# Swapping side chains in a minibinder against a HAD family phosphatase

The site on this HAD family phosphatase, from an unclassified bacterium, posed a problem of mixed chemistry. Its largely helical surface set acidic and basic side chains among valines, a glycine, a serine and a histidine. A binder had to cover the nonpolar parts without stranding the polar groups away from water.

Target sequence: MRQSDISVIFDMDGTIFDTERLVLDCWEQVGERHGIPGIREVFMQCIGTNNVRTQEIVYEHYGNDFPYEKFRGESSVLFHEIAGTQGIPVKPGAAELLKYLSEEKVPLGLASSTRLAVVTQELQEAGLYDYFHVVVGGDLLKNSKPAPDIYMMTCRRMGALPENTYAVEDSYNGIRSAHSACLRPIMVPDLMPATEEMRNLSVAVFEDLFQVKEYFETILG

Starting binder, 66 residues: MSARERYRRANEELVRLILEAEERGDDELADALWRAIGILVDAYYYGGDFEEAVEALERYLEERRR

Modelled complex:
């Protein structure tokens, strides 16, 4: 039973790329360098927050004398050193899923909060750019996730109907954004588990992209 | 020059300046340069004109040395 004319739009960080795990690894390495205990626990509390809130959480745990800008800067330098020499790790199943959907002639889009120039470069470096018919970066939009704007724009540029378009996302705000745009959200949690809200807003919640691939094999088979 | 190349070059320059400041014990300058790295990261991933951000930062650093 095959559903004609479906499209799939992917989020990038935490969905295609294992970005948050690399950030965590960098935080832990810098933390160990400076004898800072409990970095993983603090990082987990910071997931999904902006820099201001992240700084507040770090100060709440370590005190207001914590050298936050130095810690953030060192972590960023280490992150870019690793990313520049080894690339950002691709999430298991991402390449396989993209290849499968492309072979099935499913139009693919990418919608990321990250600036388009960076998105394009990272996809090209990973050899994944050519899978996507449309790529939209966060700098093209006034309103960020959870506003529906990025998914609506990506659908428009693909010539895709929202009700026939799946969104593969790892984040709470990403699922809210796709749902608000009337897409069919699929959640693959990264570091934060799915909530009841996420299960209610999503057509499915899977553990990894291999399970997403199996889902589409059933639909398209 | 690609945005990634410009970012790497600016980042390497900032790190070099930080090491020089730390060697001299200029903690105020070192702290300012770490903040500058944070600004550069935000501009590269999320912000507006990356090149403009780098140029503004270099002007700021030159003024602090006067």
């Amino acid at each position: 039973m095959r559903q004609s004319d479906i499209s799939v739009i992917f989020d990038m960080d935490g969905t295609i790329f294992d970005t948050e795990r690399l950030v965590l690894d960098c935080w832990e390495q810098v933390g160990e360098r400076h004898g800072i205990p409990g970095i993983r626990e603090v990082f987990m509390q910071c997931i999904g927050t902006n820099n201001v809130r992240t700084q507040e959480i770090v100060y709440e745990h370590y005190g207001n004398d914590f050298p936050y800008e130095k810690f953030r800067g060192e972590s960023s330098v280490l992150f870019h050193e690793i990313a520049g020499t080894q690339g950002i790790p691709v999430k298991p199943g991402a390449a396989e899923l993209l290849k499968y959907l492309s072979e099935e002639k499913v139009p693919l889009g990418l919608a990321s909060s990250t600036r388009l120039a960076v998105v394009t470069q990272e996809l090209q470096e990973a050899g994944l750019y050519d899978y996507f018919h449309v790529v939209v970066g966060g700098d093209l939009l006034k309103n960020s996730k959870p506003a529906p704007d990025i998914y609506m724009m990506t659908c428009r540029r693909m010539g895709a109907l929202p009700e026939n378009t799946y969104a593969v996302e790892d984040s709470y705000n990403g699922i809210r954004s796709a749902h608000s745009a009337c897409l069919r959200p699929i959640m693959v949690p990264d570091l934060m588990p799915a909530t009841e809200e996420m299960r209610n807003l999503s057509v499915a919640v899977f553990e990894d992209l291999f399970q997403v691939k199996e889902y589409f094999e059933t639909i398209l088979g | 020059m690609s945005a990634r190349e410009r970012y790497r070059r600016a980042n390497e320059e900032l790190v070099r300046l930080i090491l020089e400041a730390e060697e001299r014990g200029d903690d105020e300058l070192a702290d300012a340069l770490w903040r500058a790295i944070g600004i550069l990261v935000d501009a590269y991933y999320y912000g507006g004109d990356f090149e403009e951000a780098v140029e503004a930062l270099e002007r700021y650093l030159e003024e602090r040395r006067r």

All structures and binding effects described here came from computational prediction, and none was measured at the bench. Each candidate was built on, and compared with, the best design up to that point, called the template.

## Helix 2 and the nearby contacts

Swapping the binder's Trp34Met appeared to leave predicted affinity lower. The tryptophan had lain across the target's Glu69, Lys70, Gly73 and Glu74, whereas the candidate could not be placed reliably. A glycine leaves an open patch on a helix, and a broad, rigid indole probably covered it better than a thin, flexible methionine could.

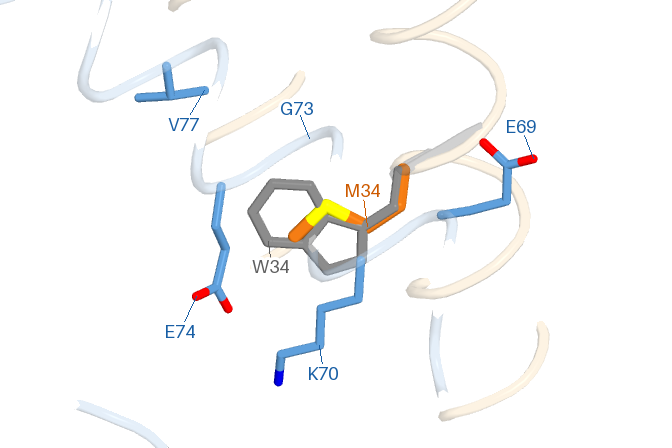
Trp34Met laid onto the template's pose, with the old side chain gray, the new one orange and target residues, including Glu69, Lys70, Gly73 and Glu74, blue. The close-ups each come from a single predicted structure, whose polar contacts are dashed; some don't hold up in repeat predictions, and the text doesn't count them.

Edited by Arg4Tyr, Val41Leu, Tyr44Phe and Tyr45Leu together, the binder was expected to bind less strongly. Arg4, on helix 1, had rested against the target's Gln121 and formed a salt bridge with Glu125, while Val41 had grazed Ser76 and His80. Tyr44 and Tyr45 had both leaned on the target's Val118 and made hydrogen bonds involving the backbone at Arg115, and Tyr45 had also touched and hydrogen-bonded to His80. The candidate gave no trustworthy complex. Losing a charge, two hydroxyls or a ring could each have contributed.

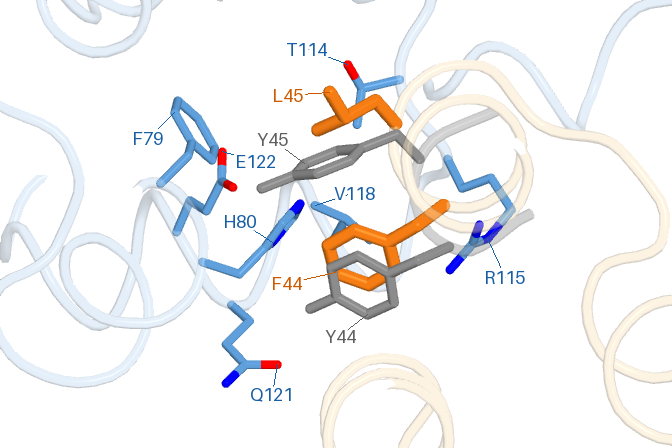
Tyr45Leu and Tyr44Phe, with target residues including His80, Arg115 and Val118.

In terms of predicted binding, Gly38Leu made the binder inferior to the template. Gly38, on helix 2, had only brushed the target's Arg72, and with leucine the binding arrangement became uncertain. The light contact may have reflected a tight space with little room for a side chain.

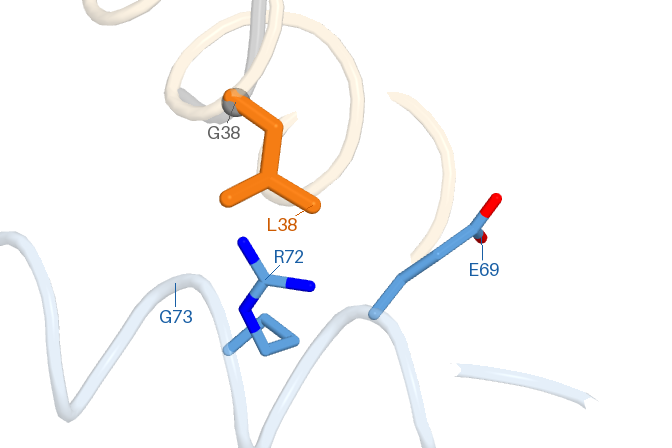
Gly38Leu, with the target's Glu69, Arg72 and Gly73.

When Tyr45Phe was modeled alone, the complex was destabilized. Tyrosine had contacted the target's His80, Arg115 and Val118, but the phenylalanine candidate found no dependable placement. Since only the hydroxyl had been removed, its hydrogen bond to His80 presumably helped position this template.

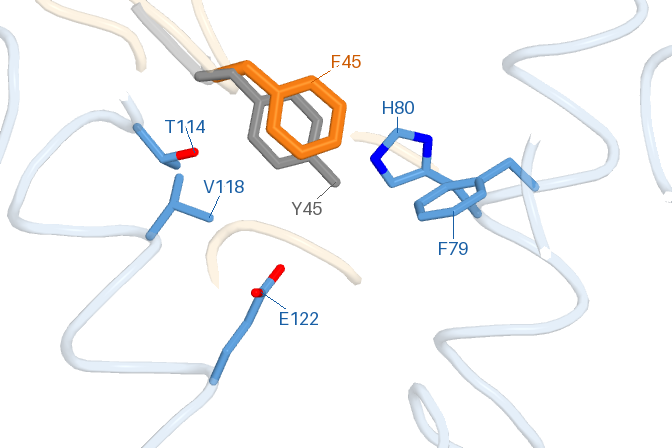
Tyr45Phe, with target residues including Phe79, His80 and Val118.

The Gly38Asp variant was predicted to be less able to bind the target. In principle, a carboxylate could have paired with the target's Arg72, which the glycine had skimmed, but no convincing complex emerged. With a nonpolar and an acidic replacement both faring poorly, crowding was the simplest shared explanation.

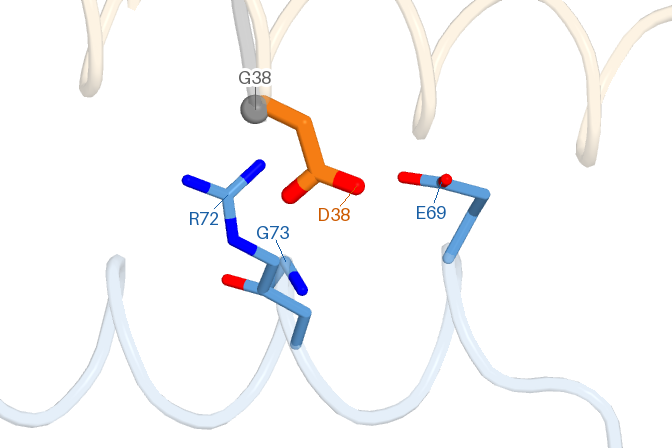
Gly38Asp laid onto the template's pose, with the target's Glu69, Arg72 and Gly73.

The combination of Arg8Lys, Arg35Lys, Asp42Asn and Gly48Asn amounted to a downgrade in modeled binding. On helix 2, Arg35 had formed a salt bridge with the target's Glu69, and Asp42 another with Arg72. Arg8, on helix 1, had just reached the target's Gly84, and Gly48 sat in a loop without lasting contact. The candidate's position was unresolved. Asparagine lacks aspartate's charge, and lysine offers fewer hydrogen-bond donors than arginine, so weakened ion pairs were a plausible cause, though no swap was isolated.

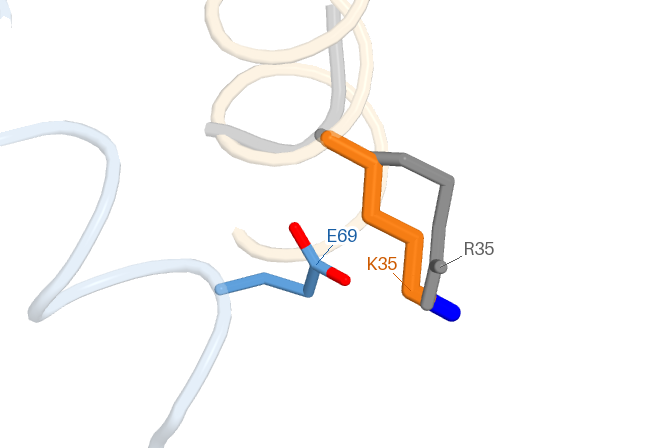
Arg35Lys, with the target's Glu69.

## Helix 1 opposite Ser76, Val77 and His80

Asn11Phe seemed to leave predicted affinity far higher. The binder's asparagine had made only glancing contact with the target's Val77, whereas the phenylalanine settled against Ser76, Val77 and His80. A large nonpolar ring probably filled space that the small amide had left open, shielding the valine from water. The hydrogen bond from the binder's Tyr45 to His80 disappeared, so it was apparently dispensable once this ring was present. The candidate became the template.

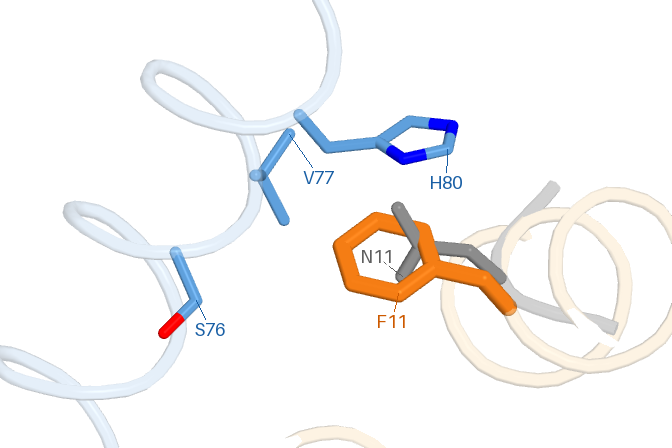
Asn11Phe, with the target's Ser76, Val77 and His80.

## The edge at Lys70 and Glu69

With Glu22Gln, the binder was expected to bind about as strongly as before. Glu22, on helix 1, had formed a salt bridge with the target's Lys70, which the neutral glutamine only grazed. Exposed ion pairs often contribute little because water solvates both partners well, and that may have applied here. The template kept Glu22.

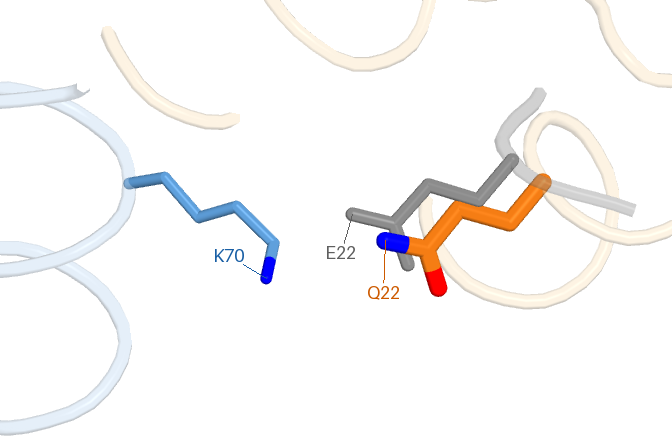
Glu22Gln, with the target's Lys70.

For modeled binding, Glu22Thr put the binder roughly on par with the template. The shorter threonine gave up the salt bridge to the target's Lys70 and made no persistent contact in its place. Together with the glutamine result, this suggested that neither charge nor reach mattered much here. The swap was not kept.

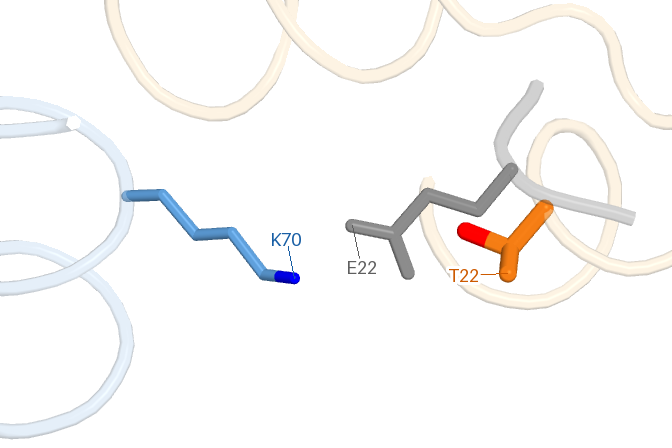
Glu22Thr, with the target's Lys70.

Modeling Arg35Tyr gave a less stable complex. In this template, the binder's Arg35 lay against the target's Glu69 without its earlier salt bridge, and tyrosine lay against the same residue. The contacts therefore did not explain the loss. A positive, flexible side chain may simply have suited the acidic neighbor better, and Arg35 stayed.

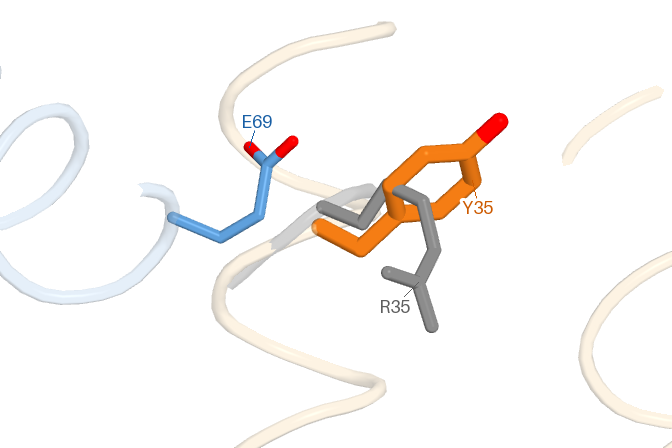
Arg35Tyr, with the target's Glu69.

## Around His80 and the Thr114–Arg115 loop

The Glu12Asp variant was predicted to be better able to bind the target. Glu12, on helix 1, had lightly touched the target's His80, while aspartate, with the same charge and one less methylene, made no regular contact. No new interaction accounted for the gain. Asp12 joined Phe11 in the template.

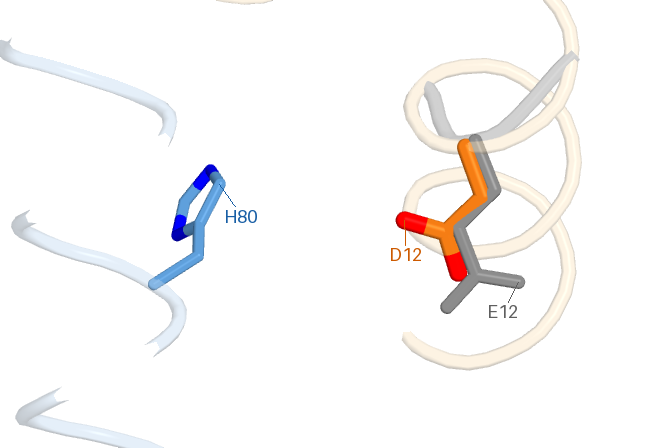
Glu12Asp, with the target's His80.

Taken together, Tyr7His, Asp42Ser, Tyr44Phe and Tyr46Asn were a large downgrade to predicted binding. Tyr7, on helix 1, had pressed against the target's His80 and hydrogen-bonded to it. On helix 2, Asp42 had paired with the target's Arg72, Tyr44 had engaged Arg115 and Val118, and Tyr46 had rested on Thr114. The candidate could not be positioned with any certainty. Shrinking aromatic side chains and removing a charge probably weakened separate parts of the interface at once, but the blame could not be divided. The swaps were dropped.

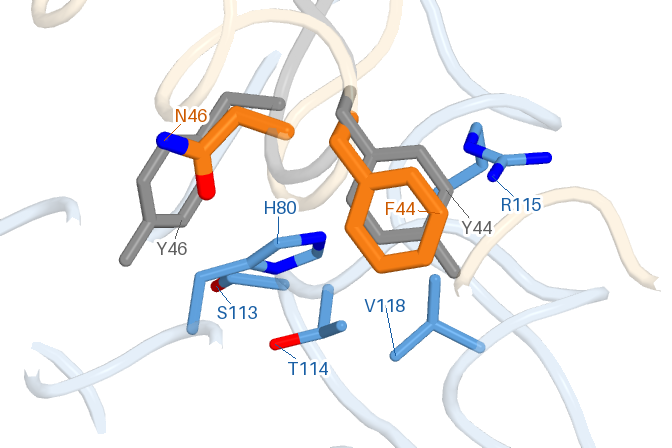
Tyr44Phe and Tyr46Asn, with target residues including Thr114, Arg115 and Val118.

The reversal Phe11Asn appeared to leave computed affinity far lower. The ring's contacts with the target's Ser76, Val77 and His80 vanished, and asparagine held no stable contact of its own. This mirrored the forward swap, now with Asp12 present, and supported the inference that the patch needed nonpolar bulk. Phe11 stayed.

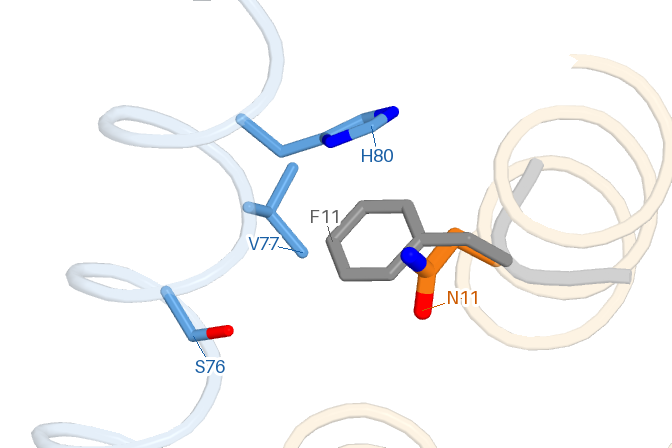
Phe11Asn, with the target's Ser76, Val77 and His80.

## Along helices 2 and 3

Carrying Ile37Val, Val41Gln, Tyr46Glu and Leu57Thr, the binder was expected to bind more strongly. Val41 had only skimmed the target's Arg72 and Ser76, whereas the longer, polar glutamine hydrogen-bonded to Ser76. Position 46 traded tyrosine's contact with the target's Thr114 for a faint one between glutamate and Arg115, without a salt bridge.

Ile37 had by then only brushed the target's Gly73, and valine lost that touch. Position 57, on helix 3, had no consistent target contact in either form. Elsewhere, the binder's Val15 came to rest against the target's Val77, as it had in the starting design. The new hydrogen bond was a plausible source of the gain, but no swap was tested alone. All four entered the template.

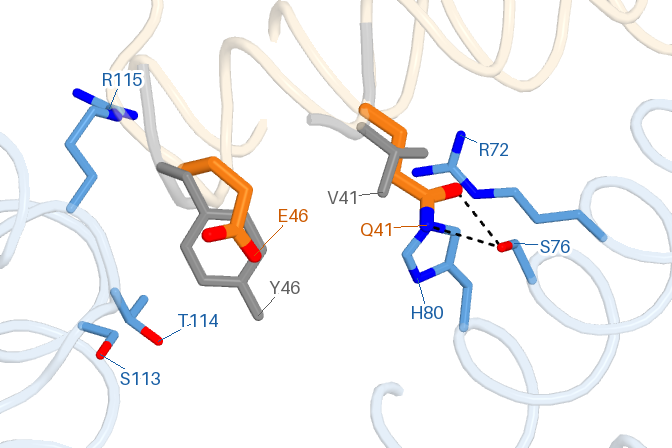
Tyr46Glu and Val41Gln, with target residues including Ser76, Thr114 and Arg115.

As for predicted binding, Asp31Asn left the binder about level with the template. Neither side chain at this helix 2 position kept contact with the target, so removing the charge presumably had little to act on. The template was unchanged.

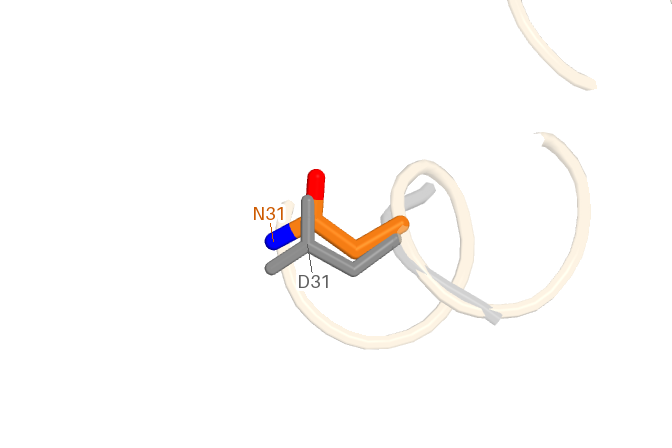
Asp31Asn, with no target residue close enough to be drawn.

## The resulting interface

The best design carried Asn11Phe, Glu12Asp, Ile37Val, Val41Gln, Tyr46Glu and Leu57Thr. It was predicted to bind far better than the starting binder, and its interface was modeled with confidence.

Final sequence: MSARERYRRAFDELVRLILEAEERGDDELADALWRAVGILQDAYYEGGDFEEAVEATERYLEERRR

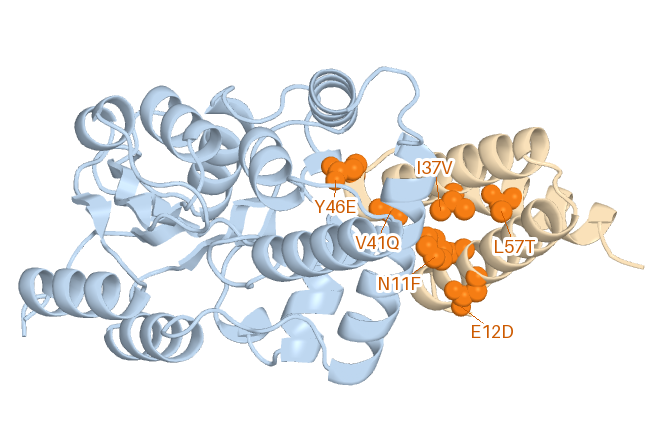
The whole final complex, with the target pale blue, the binder pale orange and the side chains that differ from the start as orange spheres.

The predictions favored, most clearly, a large nonpolar ring at binder position 11, covering the target's Ser76, Val77 and His80. Around it, the binder's Val15 met Val77, while Tyr7 and Arg8 lay against His80, with Tyr7 adding a hydrogen bond. On helix 2, the models preferred tryptophan at 34, over the target's Gly73, and tyrosine at 45, between His80 and Val118, although both were tested only in the starting design. They also preferred arginine to tyrosine at 35 and, for unclear reasons, aspartate to glutamate at 12.

Other contacts in the best model were never tested singly. The binder's Arg4 paired with the target's Glu125, Asp42 paired with Arg72, and Gln41 hydrogen-bonded to Ser76. Tyr44 touched the target's Val118 and hydrogen-bonded to Arg115 and Gln121, and the binder's Phe50 rested on Arg115.

The predictions argued against a small polar residue at 11, added bulk at Gly38, and stripping several aromatic or charged contacts at once. They were tolerant of losing the charge at 22 or 31. Overall, they favored broad rings over the target's small, uncharged residues, with matching polar partners around them.